Scientist: The target is a MarR family DNA-binding transcriptional regulator from Eubacteriales: MDNVLTTSLYLAFKKVHIHFTALAEEMGLDSAPLSALIKLWQQDGLTITELGEKLFLKASTITSLVDRMERDGLVRRERNHEDRRVVRIYLTEKARELQGKFPNFEQYIAEKTKDKLSKEETELLITLLNKMESAL

The starting antibody Fv, numbered sequentially along each chain, is: VH: QVQLQQSGTELMRPGASVKISCKAFGYTYTYSGFNWMKQRPGQGLDWIGYIRSDGDYTTNNRKFKGKATLTVDRSSSTAYMELSSLTSEDSAVYYCAREKGLGWFLAYWGQGTLVTVSA VL: DIVLTQSPTYLAVSLGQRATISCRASESLSEDFSNYLHWYQQKPGQPPKLLIYRASKLASGIPARFSGSGSRTDFTLTINPVETDDVATYYCQQGYSLKLTFGSGTKLEIK

Computed backbone of the complex, before any changes:
Amino acid sequence: MDNVLTTSLYLAFKKVHIHFTALAEEMGLDSAPLSALIKLWQQDGLTITELGEKLFLKASTITSLVDRMERDGLVRRERNHEDRRVVRIYLTEKARELQGKFPNFEQYIAEKTKDKLSKEETELLITLLNKMESAL
Amino acid sequence: QVQLQQSGTELMRPGASVKISCKAFGYTYTYSGFNWMKQRPGQGLDWIGYIRSDGDYTTNNRKFKGKATLTVDRSSSTAYMELSSLTSEDSAVYYCAREKGLGWFLAYWGQGTLVTVSA
Amino acid sequence: DIVLTQSPTYLAVSLGQRATISCRASESLSEDFSNYLHWYQQKPGQPPKLLIYRASKLASGIPARFSGSGSRTDFTLTINPVETDDVATYYCQQGYSLKLTFGSGTKLEIK
Repeated sequence: MDNVLTTSLYLAFKKVHIHFTALAEEMGLDSAPLSALIKLWQQDGLTITELGEKLFLKASTITSLVDRMERDGLVRRERNHEDRRVVRIYLTEKARELQGKFPNFEQYIAEKTKDKLSKEETELLITLLNKMESAL
Repeated sequence: QVQLQQSGTELMRPGASVKISCKAFGYTYTYSGFNWMKQRPGQGLDWIGYIRSDGDYTTNNRKFKGKATLTVDRSSSTAYMELSSLTSEDSAVYYCAREKGLGWFLAYWGQGTLVTVSA
Repeated sequence: DIVLTQSPTYLAVSLGQRATISCRASESLSEDFSNYLHWYQQKPGQPPKLLIYRASKLASGIPARFSGSGSRTDFTLTINPVETDDVATYYCQQGYSLKLTFGSGTKLEIK
């Protein structure tokens, strides 16, 4: 058998990402700001470094992304007055309003795959992907 | 249907100031703001700056620092650009443009405002 | 600043044939599988009109004979078939950085 694991993972991710990008466009966003918003909706006030780590972005890339999101009124920076190197990223009210318009993407993908992937298979897949991640 | 309407042609003398307007109709996207561009005859487009529709965020191209001042009137959905200390180098067509949502592309353009500065 | 280099500066194409315009960026315009490169058409005395956004997506009301491709630093606008209404100057523009920049333009003519 050919080694299809990495190819299968890549293709599945690409298809999920196409749906994610389409969702972002319906919300008037691009996929990168939406990804950042999702992290901040889970935990507001992340440092710019922490947000970059959660998104797997280089420092220059996360700085550029945050600059654009600040321009668009989605986030604001707050510099720590005791350690001015620490910059925390907070959602604006506008970004909180967008959270209410964000559908349950996990449920959306589950609905798209329900005829091919059972709930039990989905749970197993998540477990196996987590094992793979921790080994790498 | 989204429409941006700019103020009319301005015939100006060197050293004066001029204020150009851009009024938005039918635009319902929040937060994308107004972009301003300069185009000299037969030349390409220079981005001047951006102002968010709430008036609380502005960025300017360093090339136009001290030349262009951007403001917005939230109640009338109108953006303004003031050009100061006019010279012949400021003779151009000036465009305002807005993004479709927060997509960072310029979907909607005003018709342009010709500014002519003559000695 | 992100510099956009368009080629060719002038393009003459027979009616009904394919026109191809290139835009090369000095830095990658790609982030999270999105390409922040956009194409505009401008006719004399008119404002630019959006044709293609994010490298390959057709703007509302634009005919399907316009298409875009490319990623990272190399992008292409294609017009196929070329019609008389397509005589114009074409610009690429990047929206990756806060400072927007435009290519110098490509003037399309019918030969």

Colleague: All structures and binding outcomes here are computer predictions, not measurements.

Scientist: What does heavy-chain arginine 52 to serine do?

Colleague: Arg52, in CDR-H2, hydrogen-bonds to the backbone of target Glu70 and Arg71 and rests against Gly73, near the like-charged Lys94. The replacement is predicted to be severely damaging. No reliable pose emerges; serine is probably too short to reach that backbone.

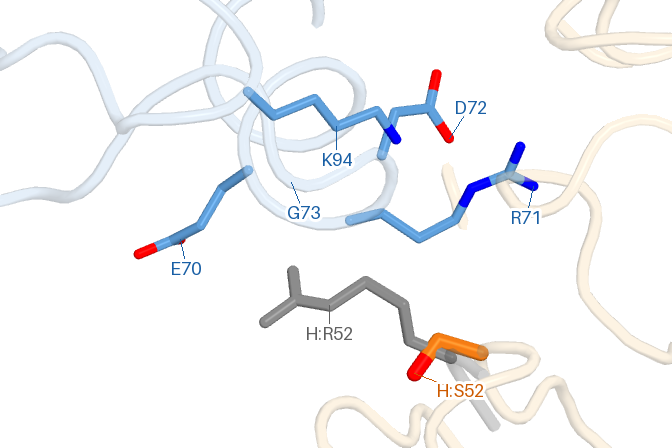
Heavy-chain arginine 52 to serine near target Glu70, Arg71 and Gly73, with the old side chain gray, the new orange and target residues blue. Only one of the repeated predictions is pictured each time, with dashes for its possible hydrogen bonds; only those that persist from model to model count as bonds in the text.

Scientist: And heavy-chain tyrosine 57 to lysine?

Colleague: Tyr57, in the same loop, lies against target Glu70 and Arg71. The variant is predicted to bind far worse. Its placement is uncertain, but lysine gives up a flat packing surface and may repel Arg71.

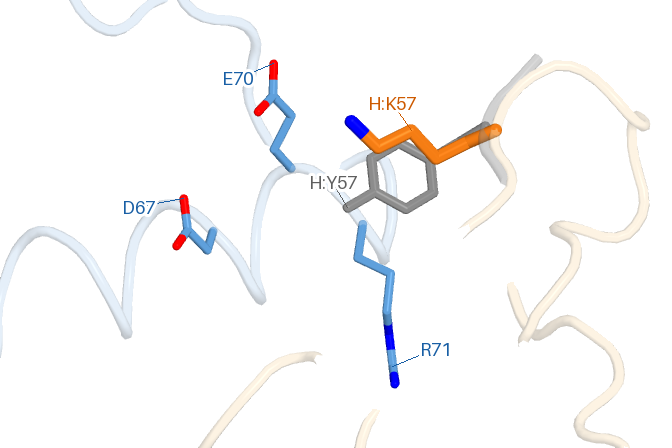
Heavy-chain tyrosine 57 to lysine, beside target Glu70 and Arg71.

Scientist: What about heavy-chain arginine 52 to aspartate?

Colleague: This swaps the backbone-bonding arginine for an opposite charge. Predicted binding is far worse, with no dependable pose. Any attraction to target Lys94 apparently cannot make up for arginine's reach and hydrogen-bond donors.

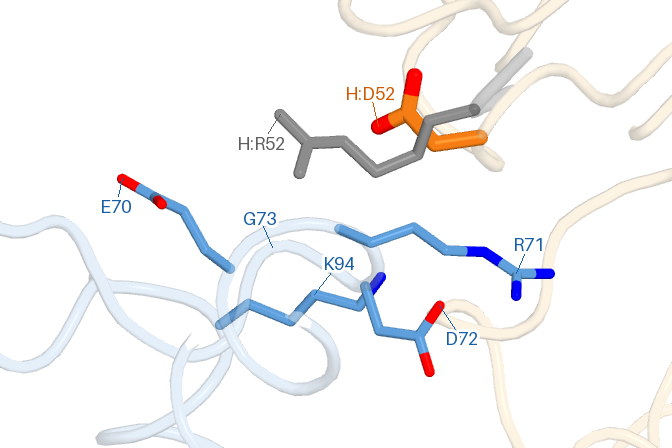
Heavy-chain arginine 52 to aspartate, with target Glu70, Arg71 and Lys94.

Scientist: How does light-chain serine 34 to tryptophan fare?

Colleague: Ser34, in CDR-L1, hydrogen-bonds to target Asp30. Tryptophan is predicted to be highly damaging. The complex cannot be modelled with confidence, perhaps because the rings crowd a small polar site.

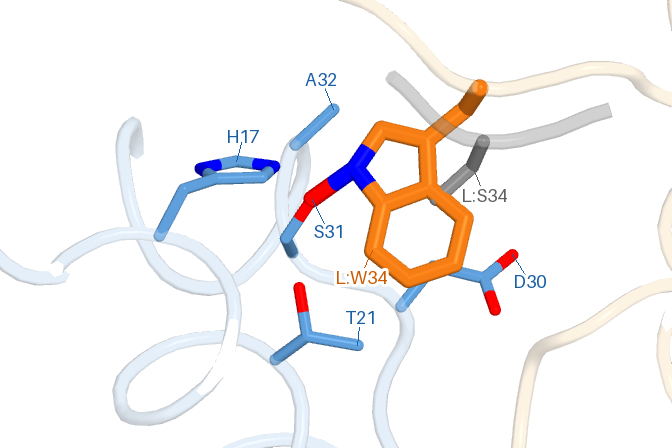
Light-chain serine 34 to tryptophan, near target Asp30 and Ser31.

Scientist: And heavy-chain tyrosine 57 to serine?

Colleague: That removes the ring covering target Glu70 and Arg71. The variant is predicted to bind worse, though less drastically than with lysine. The pose is unresolved, but serine adds no charge, so lost packing probably matters in itself.

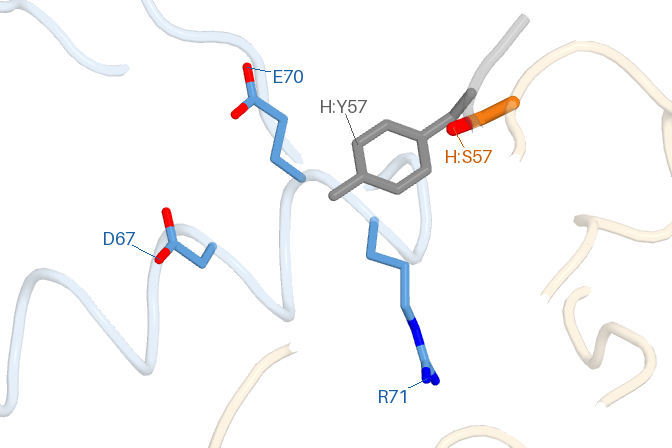
Heavy-chain tyrosine 57 to serine, beside target Glu70 and Arg71.

Scientist: What happens with light-chain leucine 98 to phenylalanine?

Colleague: Leu98, in CDR-L3, nestles against target Asp67, Arg68 and Arg71. A much worse binder is predicted, without a trustworthy pose. A rigid ring may not fit where branched leucine does.

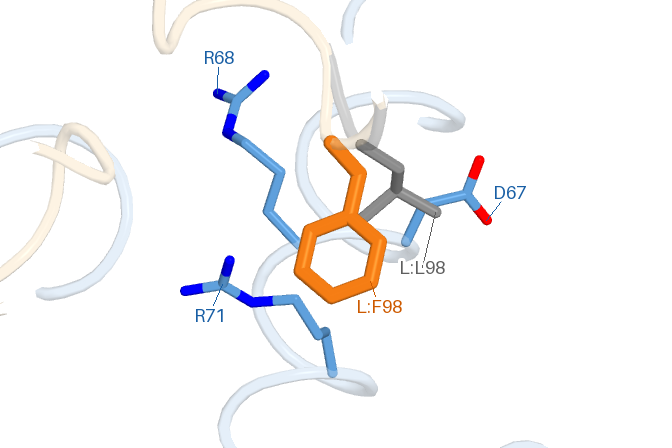
Light-chain leucine 98 to phenylalanine, overlaid on the earlier design's pose, with target Asp67, Arg68 and Arg71.

Scientist: And heavy-chain tyrosine 50 to phenylalanine?

Colleague: Tyr50, in CDR-H2, presses against target Arg71. The replacement is predicted to be advantageous and enters the working design. Phenylalanine keeps that contact, while heavy-chain Leu102 gains packing with target Gly28, and light-chain Tyr96 with target Ser64. The hydroxyl had no apparent partner, so removing it may let the interface settle.

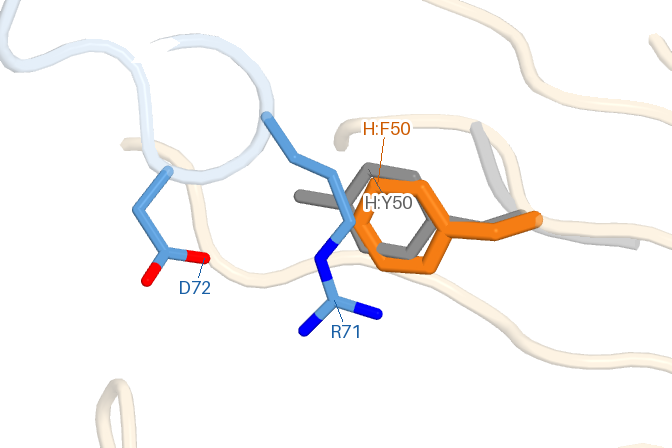
Heavy-chain tyrosine 50 to phenylalanine, with target Arg71 and Asp72.

Scientist: What about heavy-chain tyrosine 57 to methionine?

Colleague: Tyr57 still spans target Glu70 and Arg71. Methionine is predicted to bind far worse than the working design. It touches Arg71 but loses Glu70, and new light-chain contacts with target Thr61 and Arg68 do not compensate. Taken with lysine and serine, this suggests the broad ring matters.

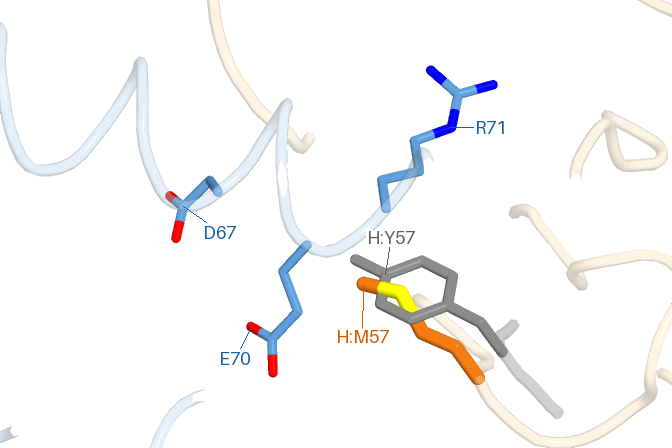
Heavy-chain tyrosine 57 to methionine, beside target Glu70 and Arg71.

Scientist: And heavy-chain glutamate 99 to valine?

Colleague: Glu99, in CDR-H3, forms a salt bridge with target Arg71, close to the like-charged Asp72. Valine is predicted to be very damaging and yields no convincing pose. The salt bridge probably outweighs any repulsion.

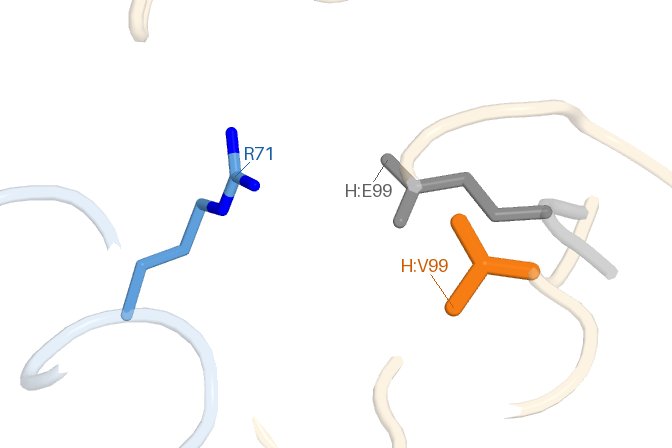
Heavy-chain glutamate 99 to valine, with target Arg71.

Scientist: How about heavy-chain phenylalanine 50 to tryptophan?

Colleague: Phe50 sits against target Arg71. Predicted binding becomes far worse, and the pose uncertain. Since phenylalanine also outperforms tyrosine, space here is probably tight.

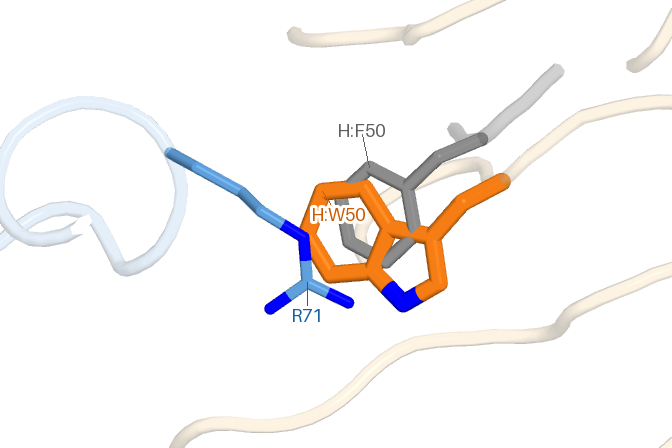
Heavy-chain phenylalanine 50 to tryptophan, with target Arg71.

Scientist: And heavy-chain asparagine 35 to glutamate?

Colleague: Asn35, in CDR-H1, only grazes target Arg71. The variant is predicted to bind much worse. Glutamate forms a salt bridge with Arg71, and light-chain Tyr36 gains contact with target Arg68. However, heavy-chain Arg52 loses its bond to the Arg71 backbone, and light-chain Glu31 loses target Ala32 and its Arg68 salt bridge. The new pairing seems to displace more valuable ones.

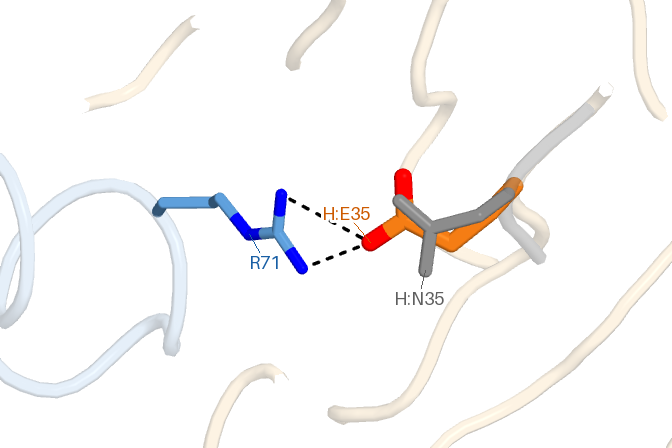
Heavy-chain asparagine 35 to glutamate, with target Arg71.

Scientist: What does light-chain tyrosine 96 to threonine do?

Colleague: Tyr96, in CDR-L3, leans on target Ser64 and Arg68. Threonine is predicted to be damaging. It makes a backbone hydrogen bond to Ser64 but leaves Arg68, while light-chain Glu31 trades target Ala32 for Thr61. That bond probably cannot replace the ring's packing.

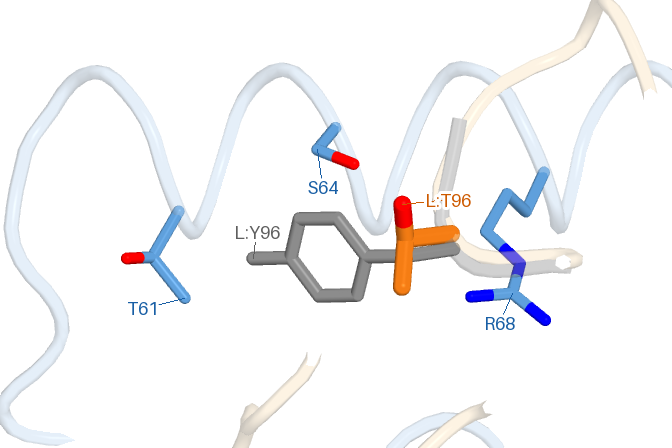
Light-chain tyrosine 96 to threonine, near target Thr61, Ser64 and Arg68.

Scientist: And light-chain aspartate 32 to methionine?

Colleague: Asp32, in CDR-L1, hydrogen-bonds to target His17 and Ser31. This variant is predicted to bind better and becomes the working design. Methionine packs against target Ala32, Ser35 and Leu57, a largely nonpolar patch that likely suits its flexible, greasy chain. Elsewhere, heavy-chain Leu102 exchanges packing on target Gly28 for a backbone hydrogen bond and gains Leu74, and light-chain Glu31 reaches target Thr61.

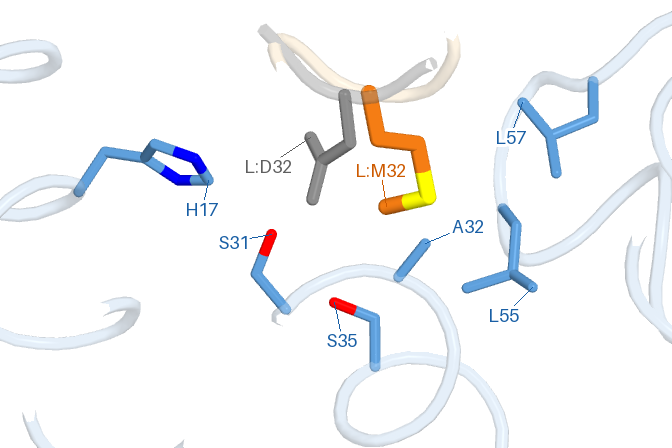
Light-chain aspartate 32 to methionine, with target His17, Ser31, Ala32, Ser35 and Leu57.

Scientist: What about heavy-chain arginine 52 to tyrosine?

Colleague: Arg52 still grips the backbone of target Glu70 and Arg71 and touches Gly73. Tyrosine is predicted to be severely damaging, leaving no credible pose. Size alone seems insufficient: like serine and aspartate, it lacks arginine's multiple hydrogen-bond donors.

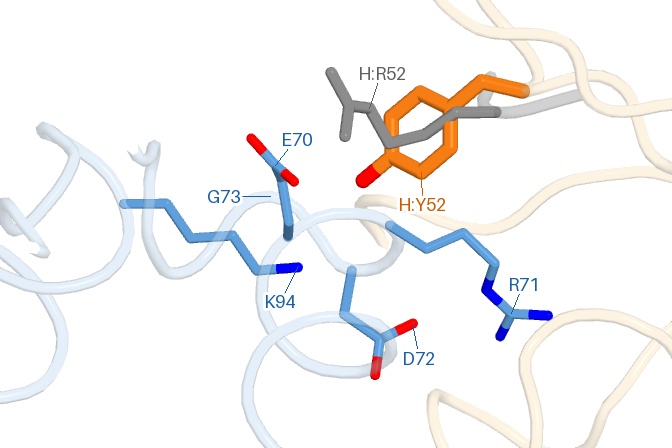
Heavy-chain arginine 52 to tyrosine, with target Glu70, Arg71 and Gly73.

Scientist: And heavy-chain glycine 103 to glutamine?

Colleague: Gly103, in CDR-H3, has no consistent contact with the target. The replacement is predicted to be advantageous and joins the working design. Glutamine lies along target Glu25, Gly28, Leu29 and Asp30, and light-chain Tyr53 gains contact with Glu25. Light-chain Ser34 and Tyr36 lose their hydrogen bonds to Asp30, and Arg54 its packing there. Filling the gap with a neutral polar chain probably outweighs those losses.

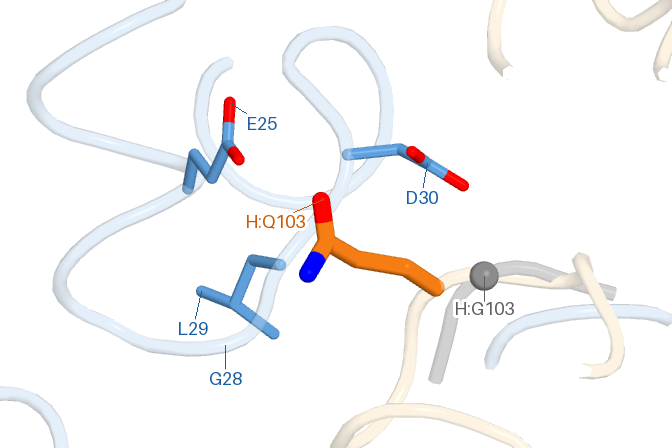
Heavy-chain glycine 103 to glutamine, along target Glu25, Gly28, Leu29 and Asp30.

Scientist: Which design is best overall?

Colleague: The one combining heavy-chain Phe50 and Gln103 with light-chain Met32. It has a confidently modelled interface and is predicted to bind far better than the start: VH: QVQLQQSGTELMRPGASVKISCKAFGYTYTYSGFNWMKQRPGQGLDWIGFIRSDGDYTTNNRKFKGKATLTVDRSSSTAYMELSSLTSEDSAVYYCAREKGLQWFLAYWGQGTLVTVSA VL: DIVLTQSPTYLAVSLGQRATISCRASESLSEMFSNYLHWYQQKPGQPPKLLIYRASKLASGIPARFSGSGSRTDFTLTINPVETDDVATYYCQQGYSLKLTFGSGTKLEIK

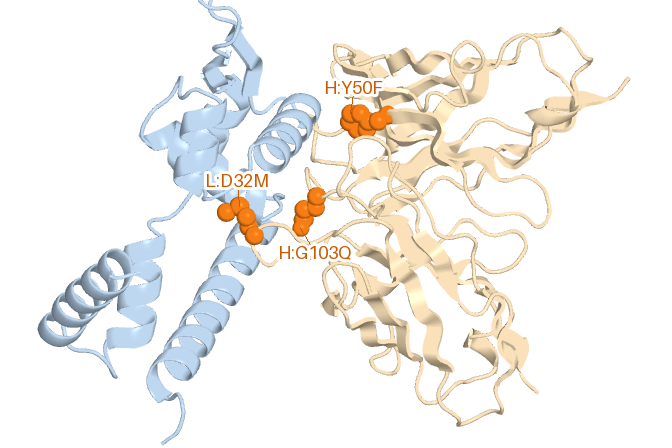
The final complex, with the target pale blue, the binder pale orange and side chains differing from the start as orange spheres.

Scientist: So what does this target want from a binder?

Colleague: The predictions favor surrounding target Arg71 with heavy-chain side chains: a compact ring at 50, arginine at 52 for the backbone, tyrosine at 57 and an acid at 99. On the light chain, they favor leucine at 98 and tyrosine at 96 against the same target helix, a small residue at 34, and flexible, nonpolar methionine at 32 near target Leu57. Glutamine suits heavy-chain 103, beside target Glu25 to Asp30. Heavy-chain Leu102 and Trp104 and light-chain Glu31, Phe33 and Arg54 also hold modelled contacts, though no variant tests them.

The predictions argue against bulkier rings at heavy-chain 50 or light-chain 34 and 98, stripping the rings from heavy-chain 57 or light-chain 96, replacing heavy-chain Arg52 or Glu99, and adding another acid at heavy-chain 35.